User: Which surface of the target does this minibinder cover? The target is an AbrB/MazE/SpoVT family DNA-binding domain-containing protein from Metabacillus idriensis.

Target: MLRFIKEVKLRKNGQILIPSEVRNEFNLKIGNIVKILSEDNSIILTKDKDLKLENESVISQRGSVSIPIEIRKIKKLSENMIFQMGVDKDRKRIYLVPKL

Starting binder: NLSPKQQAALQIQIGVIRVLGRDAGRTEAEINALVEQHKNSPDPDGEVIRIFLQDDEEYRARQQ

The two are predicted to dock like this:
């Protein structure tokens, strides 16, 4: 089931908070590794262990993940960009959809 | 006139539309039509949300 949850902001240093309700739903814990998919110019977070050679980020103690700087450069992401966070529980994916 | 930041955001929105459409089982022609609908919308932020919800409804309808 696809749902939009909350707006989140790209902070300095490229961090985005994953809200606690999303972390709980996906069983994402502090210290877990999150894979970052960027195919078709999208930005998708997933816990899928079978996705080797993808960009990775570790969930911080505050519940944030860092978007790798190469991705931020390629996609021209800037500080304070606002994202609508969408979730797909069936595919275990989190979509970051920027606002204009 | 869209700023460079806005242009980047728009391209990412289009990318999400394509991924979600494929996940919902839509054809490439259907996905391209949704992308055009989004490009012609006066409210791109809202349009991507509406398309997201349309894809979820379509996927669930096909499961029945």
């Amino acid at each position: 089931m696809l749902r939009f949850i909350k707006e989140v902001k790209l902070r300095k240093n490229g961090q985005i908070l994953i809200p606690s309700e999303v972390r709980n739903e996906f069983n994402l814990k502090i210290g877990n590794i999150v894979k970052i998919l960027s195919e078709d110019n999208s930005i998708i977070l997933t816990k899928d262990k079978d996705l080797k050679l993808e960009n990775e980020s570790v969930i911080s103690q505050r519940g944030s993940v860092s978007i790798p700087i190469e991705i931020r450069k390629i996609k021209k992401l800037s500080e304070n960009m606002i994202f609508q966070m969408g979730v797909d529980k069936d595919r275990k994916r989190i979509y970051l959809v920027p606002k204009l | 006139n869209l700023s460079p930041k806005q242009q980047a955001a728009l391209q990412i929105q289009i990318g999400v539309i394509r991924v979600l459409g494929r996940d919902a089982g839509r054809t490439e022609a259907e996905i391209n039509a949704l992308v055009e609908q989004h490009k012609n919308s006066p409210d791109p932020d809202g349009e991507v949300i509406r398309i997201f919800l349309q894809d979820d409804e379509e996927y669930r309808a096909r499961q029945q």

Advisor: The binder's first and third helices cover several strands and neighbouring loops, including the target's hydrophobic Phe4, Tyr95, Val97, Pro98 and Leu100, with charged Asp40, Arg91 and Arg93 nearby. All structures and outcomes here are computed, not measured.

User: The first trial changes binder glutamine 11 to glutamate. In helix 1, Gln11 grazes target Asn41. Does the mutation strengthen predicted binding?

Advisor: No, it stays about the same. Glu11 also just brushes Asn41, probably too lightly for charge to matter. The starting design remains the running best.

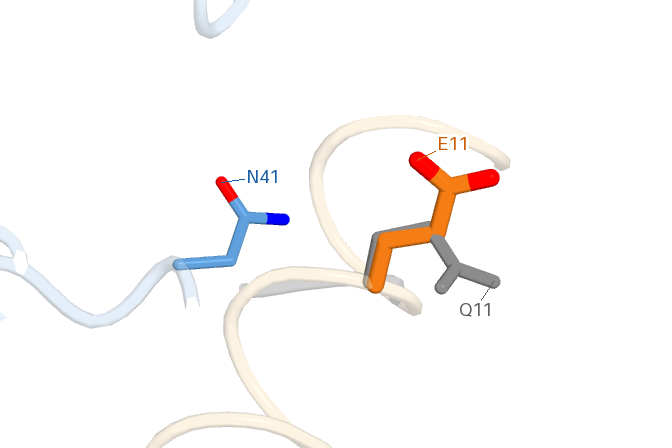
Glutamine 11 to glutamate beside target Asn41, with the old side chain gray, the new one orange and target residues blue. In every panel, a dashed line is a polar contact in that particular model; the text goes by what most predictions agree on, which may be fewer bonds.

User: Any predicted penalty from aspartate 23 to glutamate? This helix 1 residue pairs with target Arg91 and Arg93, hydrogen-bonds to Tyr95 and sits near like-charged Asp88.

Advisor: None; it's a predicted bonus, and becomes the running best. Glu23 keeps the Arg93 salt bridge and Tyr95 hydrogen bond, still near Asp88, but only packs against Arg91. Its longer reach may seat the charge more comfortably.

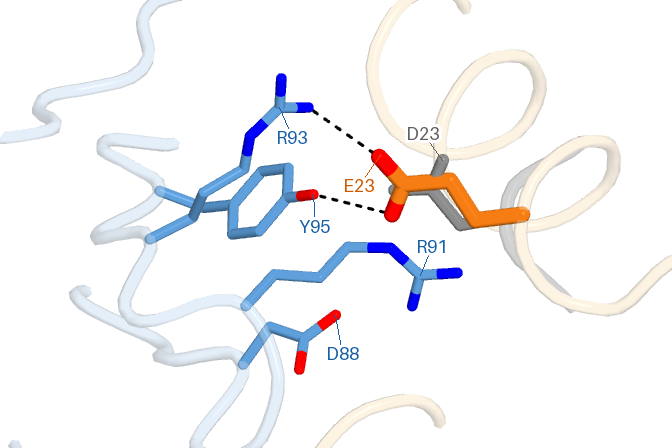
Aspartate 23 to glutamate, with target Asp88, Arg91, Arg93 and Tyr95.

User: Binder Ile12, in helix 1, rests against target Ile43, Lys75 and Pro98. Does isoleucine 12 to valine leave binding intact?

Advisor: No, it impairs predicted binding. Val12 instead meets the target's Leu2, Phe4 and Gln84, suggesting that the binder shifts when the original patch is less well filled.

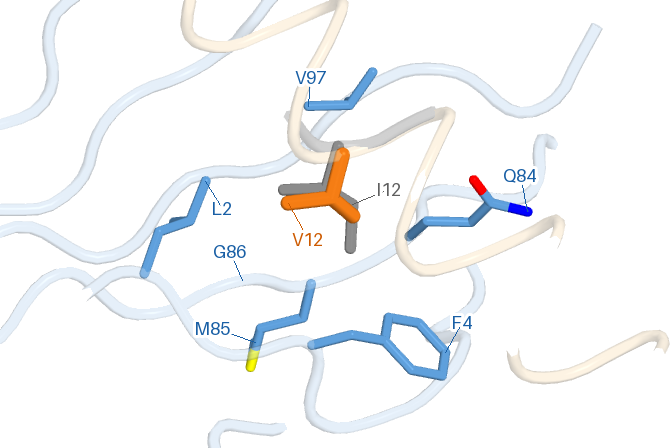
Isoleucine 12 to valine, with the old binder overlaid on the new pose, near target Leu2, Phe4, Gln84 and Val97.

User: Binder Arg22, in helix 1, forms a salt bridge with target Asp40. Does arginine 22 to glutamine strengthen binding?

Advisor: No, the prediction hardly moves, so Arg22 stays. Gln22 only skims Asp40, which suggests the salt bridge is dispensable.

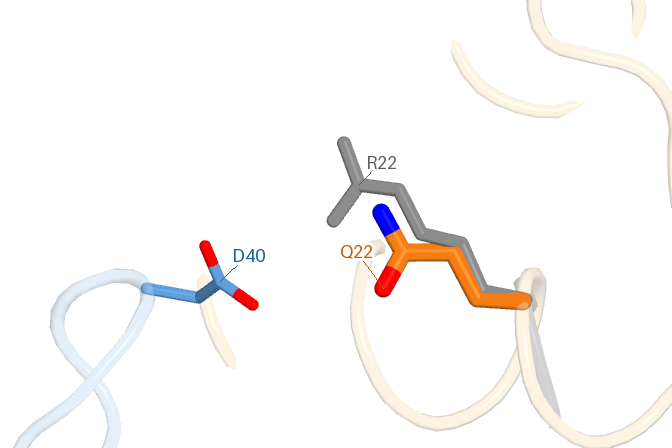
Arginine 22 to glutamine beside target Asp40.

User: The binder's own Leu2, in a loop, leans on target Leu100. Any penalty from leucine 2 to alanine?

Advisor: Yes, a large predicted penalty. Ala2 makes no lasting target contact, although binder Gln13 now touches Leu100. A methyl group is probably too short to cover that leucine.

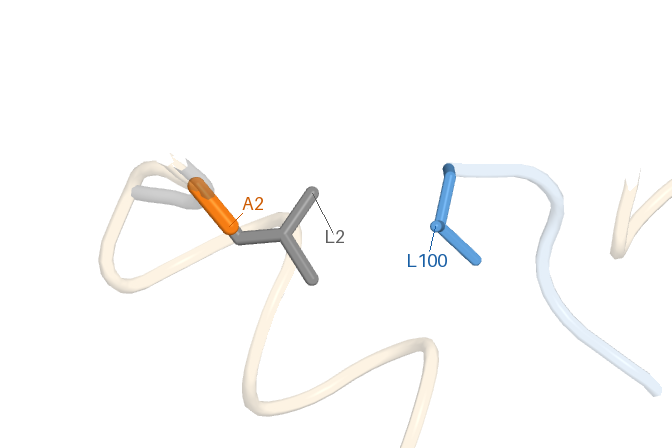
Binder leucine 2 to alanine near target Leu100.

User: Does leucine 2 to threonine, at that same contact with target Leu100, leave binding intact?

Advisor: No, predicted binding weakens, though less severely. Thr2 also loses the contact, and binder Gln13 again meets Leu100. Both replacements point to a need for hydrophobic reach, so leucine stays.

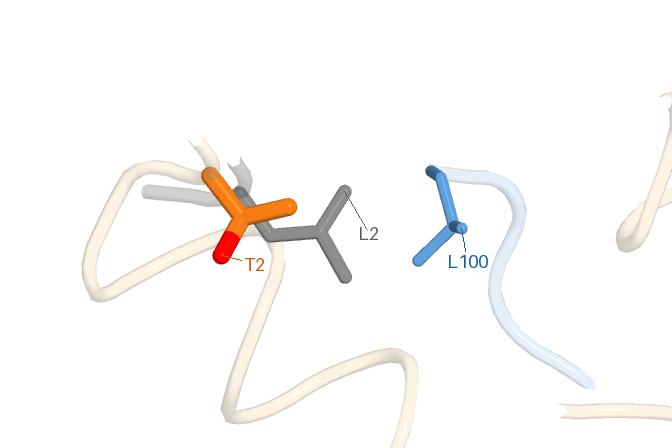
Binder leucine 2 to threonine near target Leu100.

User: In helix 3, binder Ile49 lies against target Phe4 and Gln84. Does isoleucine 49 to valine strengthen binding?

Advisor: No, it is predicted to stay about the same, and isoleucine remains. Val49 reaches both partners, so the extra carbon seems to add little.

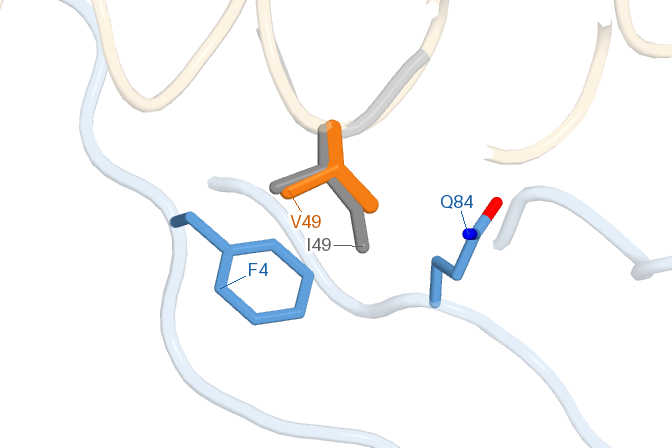
Isoleucine 49 to valine, with target Phe4 and Gln84.

User: Binder Leu20, in helix 1, nestles against the target's Leu2 and Tyr95. Any penalty from leucine 20 to glutamine?

Advisor: Yes, a heavy predicted penalty. The binder finds no reliable placement, so new contacts can't be described. A polar amide likely suits this hydrophobic spot poorly.

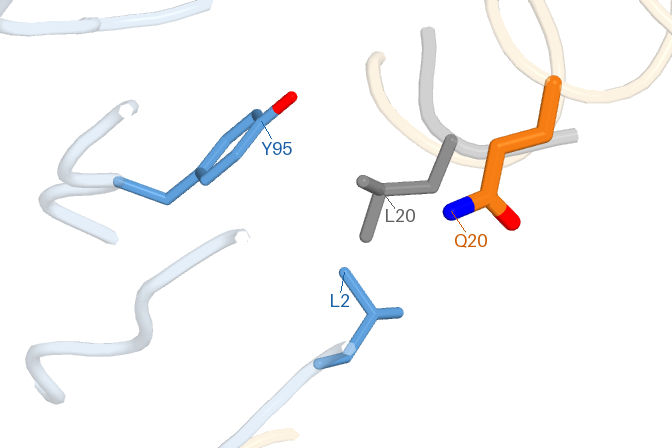
Leucine 20 to glutamine, with the variant overlaid on the earlier pose, near target Leu2 and Tyr95.

User: Returning to the binder's salt bridge with target Asp40, does arginine 22 to isoleucine leave binding intact?

Advisor: No, predicted binding suffers badly. Ile22 holds no consistent target contact. Since glutamine is tolerated, lost charge alone can't explain this; a branched, nonpolar side chain may suit this polar edge or the helix poorly.

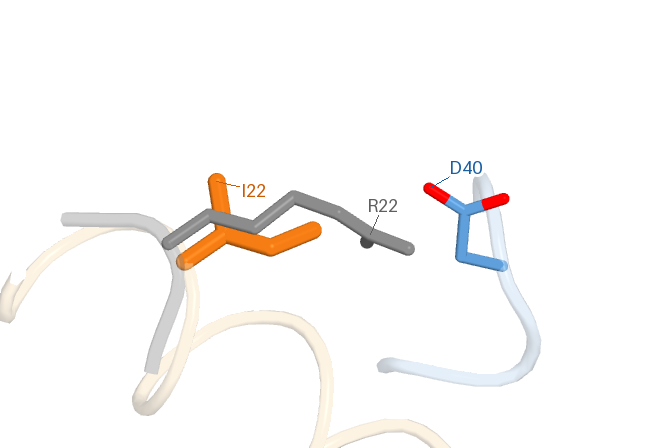
Arginine 22 to isoleucine near target Asp40.

User: Binder Gly15, in helix 1, lightly touches target Asp40 and Ser42. Does glycine 15 to lysine strengthen binding?

Advisor: No, it is predicted to get much weaker. Lys15 presses against Asp40 and Asn41, while binder Arg22 loses its salt bridge and Ile12 loses target Ile43. The added bulk probably crowds this loop.

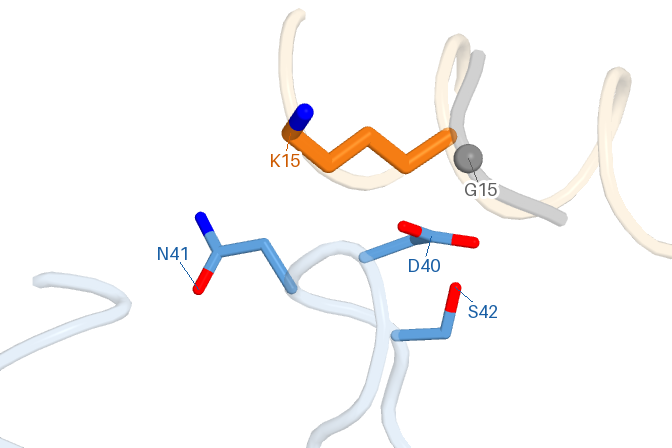
Glycine 15 to lysine, with target Asp40, Asn41 and Ser42.

User: Binder Ala9, in helix 1, sits on target Pro98. Any penalty from alanine 9 to phenylalanine?

Advisor: None predicted, and no bonus either, so alanine stays. Phe9 reaches target Leu77, Met81, Pro98 and Leu100, but binder Gln13 loses target Val97. There is evidently room, though gains and losses may cancel.

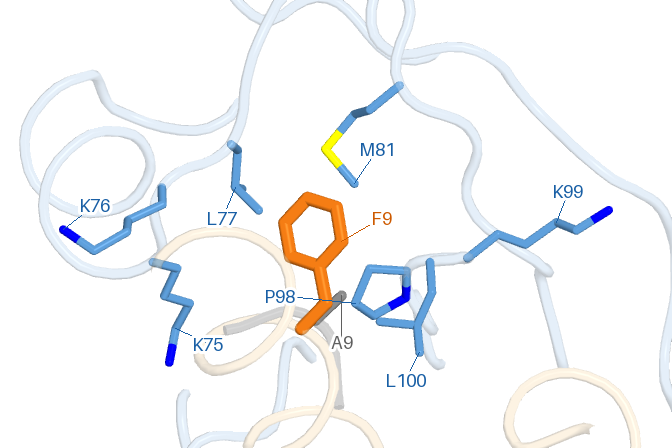
Alanine 9 to phenylalanine, with target residues including Leu77, Met81, Pro98 and Leu100.

User: Binder Phe52, in helix 3, contacts target Arg3, Phe4, Gly86 and Tyr95. Does phenylalanine 52 to methionine leave binding intact?

Advisor: Yes, and it improves predicted binding, joining Glu23 in the running best. Met52 keeps the target's Phe4 and Tyr95 and trades Arg3 and Gly86 for Leu2 and Val97. A flexible chain may fit this hydrophobic patch better than a rigid ring.

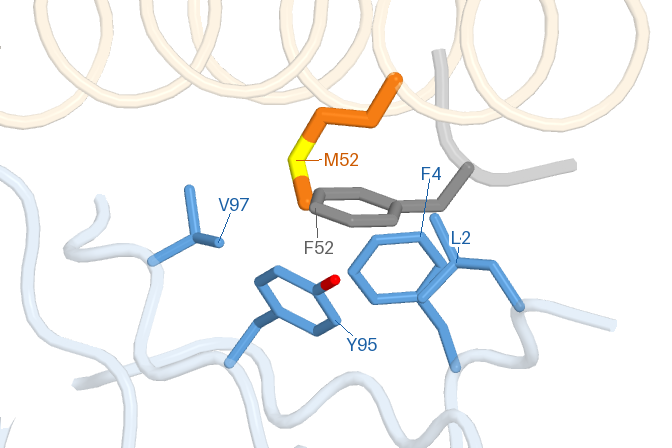
Phenylalanine 52 to methionine, with the old binder overlaid on the new pose, among target Leu2, Phe4, Tyr95 and Val97.

User: With Met52 in place, binder Arg22 still pairs with target Asp40. Does arginine 22 to isoleucine strengthen binding now?

Advisor: No, the prediction is again much weaker. Ile22 scarcely reaches Asp40, and binder Val19 loses target Glu39, consistent with this edge preferring a flexible, polar side chain.

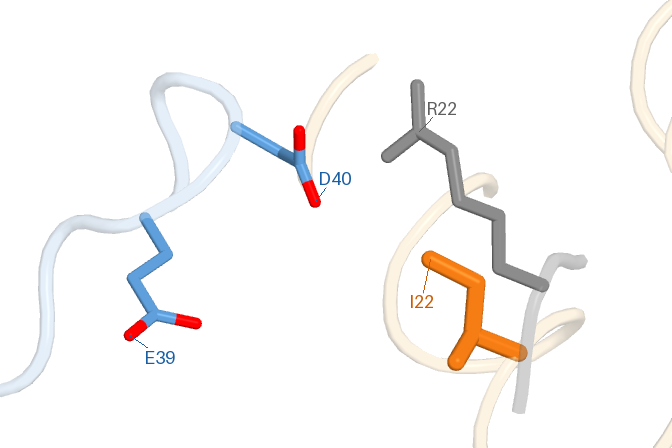
Arginine 22 to isoleucine, with target Glu39 and Asp40.

User: Binder Ile49 still touches target Phe4 and Gln84. Any penalty from isoleucine 49 to valine in this running best?

Advisor: None predicted, and no gain, so Ile49 stays. Val49 keeps Phe4 but lets go of Gln84, suggesting that the latter contact matters little.

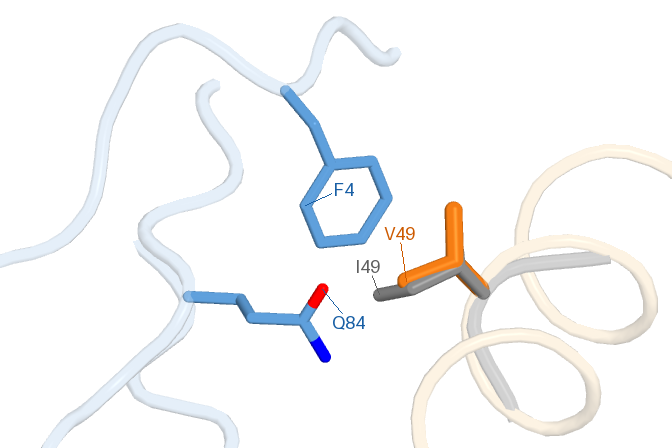
Isoleucine 49 to valine near target Phe4 and Gln84.

User: Binder Arg60, in helix 3, rests on target Met1 and forms a salt bridge with Asp90. Does arginine 60 to asparagine leave binding intact?

Advisor: No, it sharply impairs predicted binding. Asn60 has no stable target contact, and helix 1 contacts rearrange. Short, neutral asparagine probably can't anchor this end, though the trial doesn't separate length from charge.

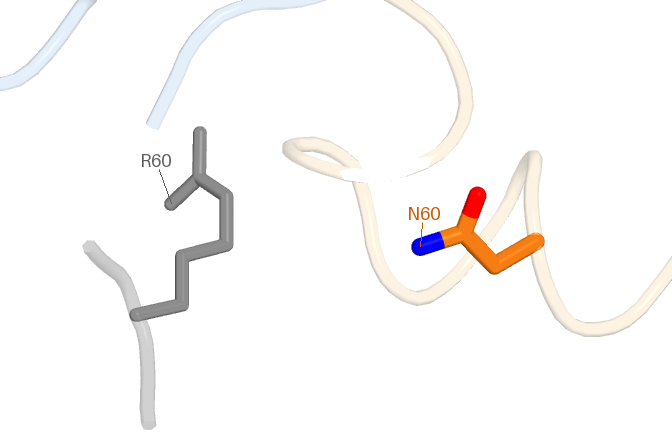
Arginine 60 to asparagine, with the old binder overlaid on the new pose and no target residue close enough to draw.

User: Binder Tyr59, in helix 3, lies against target Arg91. Does tyrosine 59 to tryptophan strengthen binding?

Advisor: No, predicted binding is essentially unchanged, and tyrosine stays. Trp59 also lies against Arg91, so either ring seems to serve.

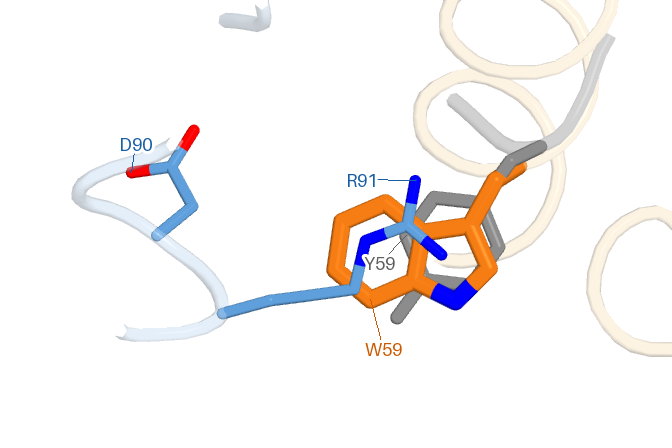
Tyrosine 59 to tryptophan, with target Asp90 and Arg91.

User: Which design is best overall?

Advisor: The one carrying aspartate 23 to glutamate and phenylalanine 52 to methionine. It is predicted to bind far better than the start, with a confidently modelled interface.

Final binder: NLSPKQQAALQIQIGVIRVLGREAGRTEAEINALVEQHKNSPDPDGEVIRIMLQDDEEYRARQQ

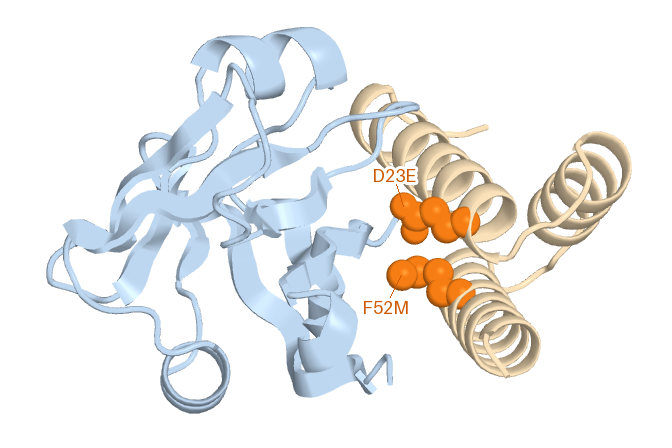
The whole final complex, with the target pale blue, the binder pale orange and the changed side chains as orange spheres.

User: So what does this target want from a binder?

Advisor: The predictions favor well-fitted hydrophobic side chains: binder Leu2 on target Leu100, Ile12 by Ile43 and Pro98, Leu20 on Tyr95, and Met52 among the target's Leu2, Phe4, Tyr95 and Val97. Around these, they favor Glu23, which pairs with target Arg91 and Arg93 in the final model, Arg60 reaching Asp90, and arginine or glutamine at binder position 22. Binder positions 9, 11, 49 and 59 tolerate the replacements tried without benefit. The predictions argue against shortening binder residues 2, 12 or 60, and against glutamine at 20, isoleucine at 22 or bulky lysine at 15.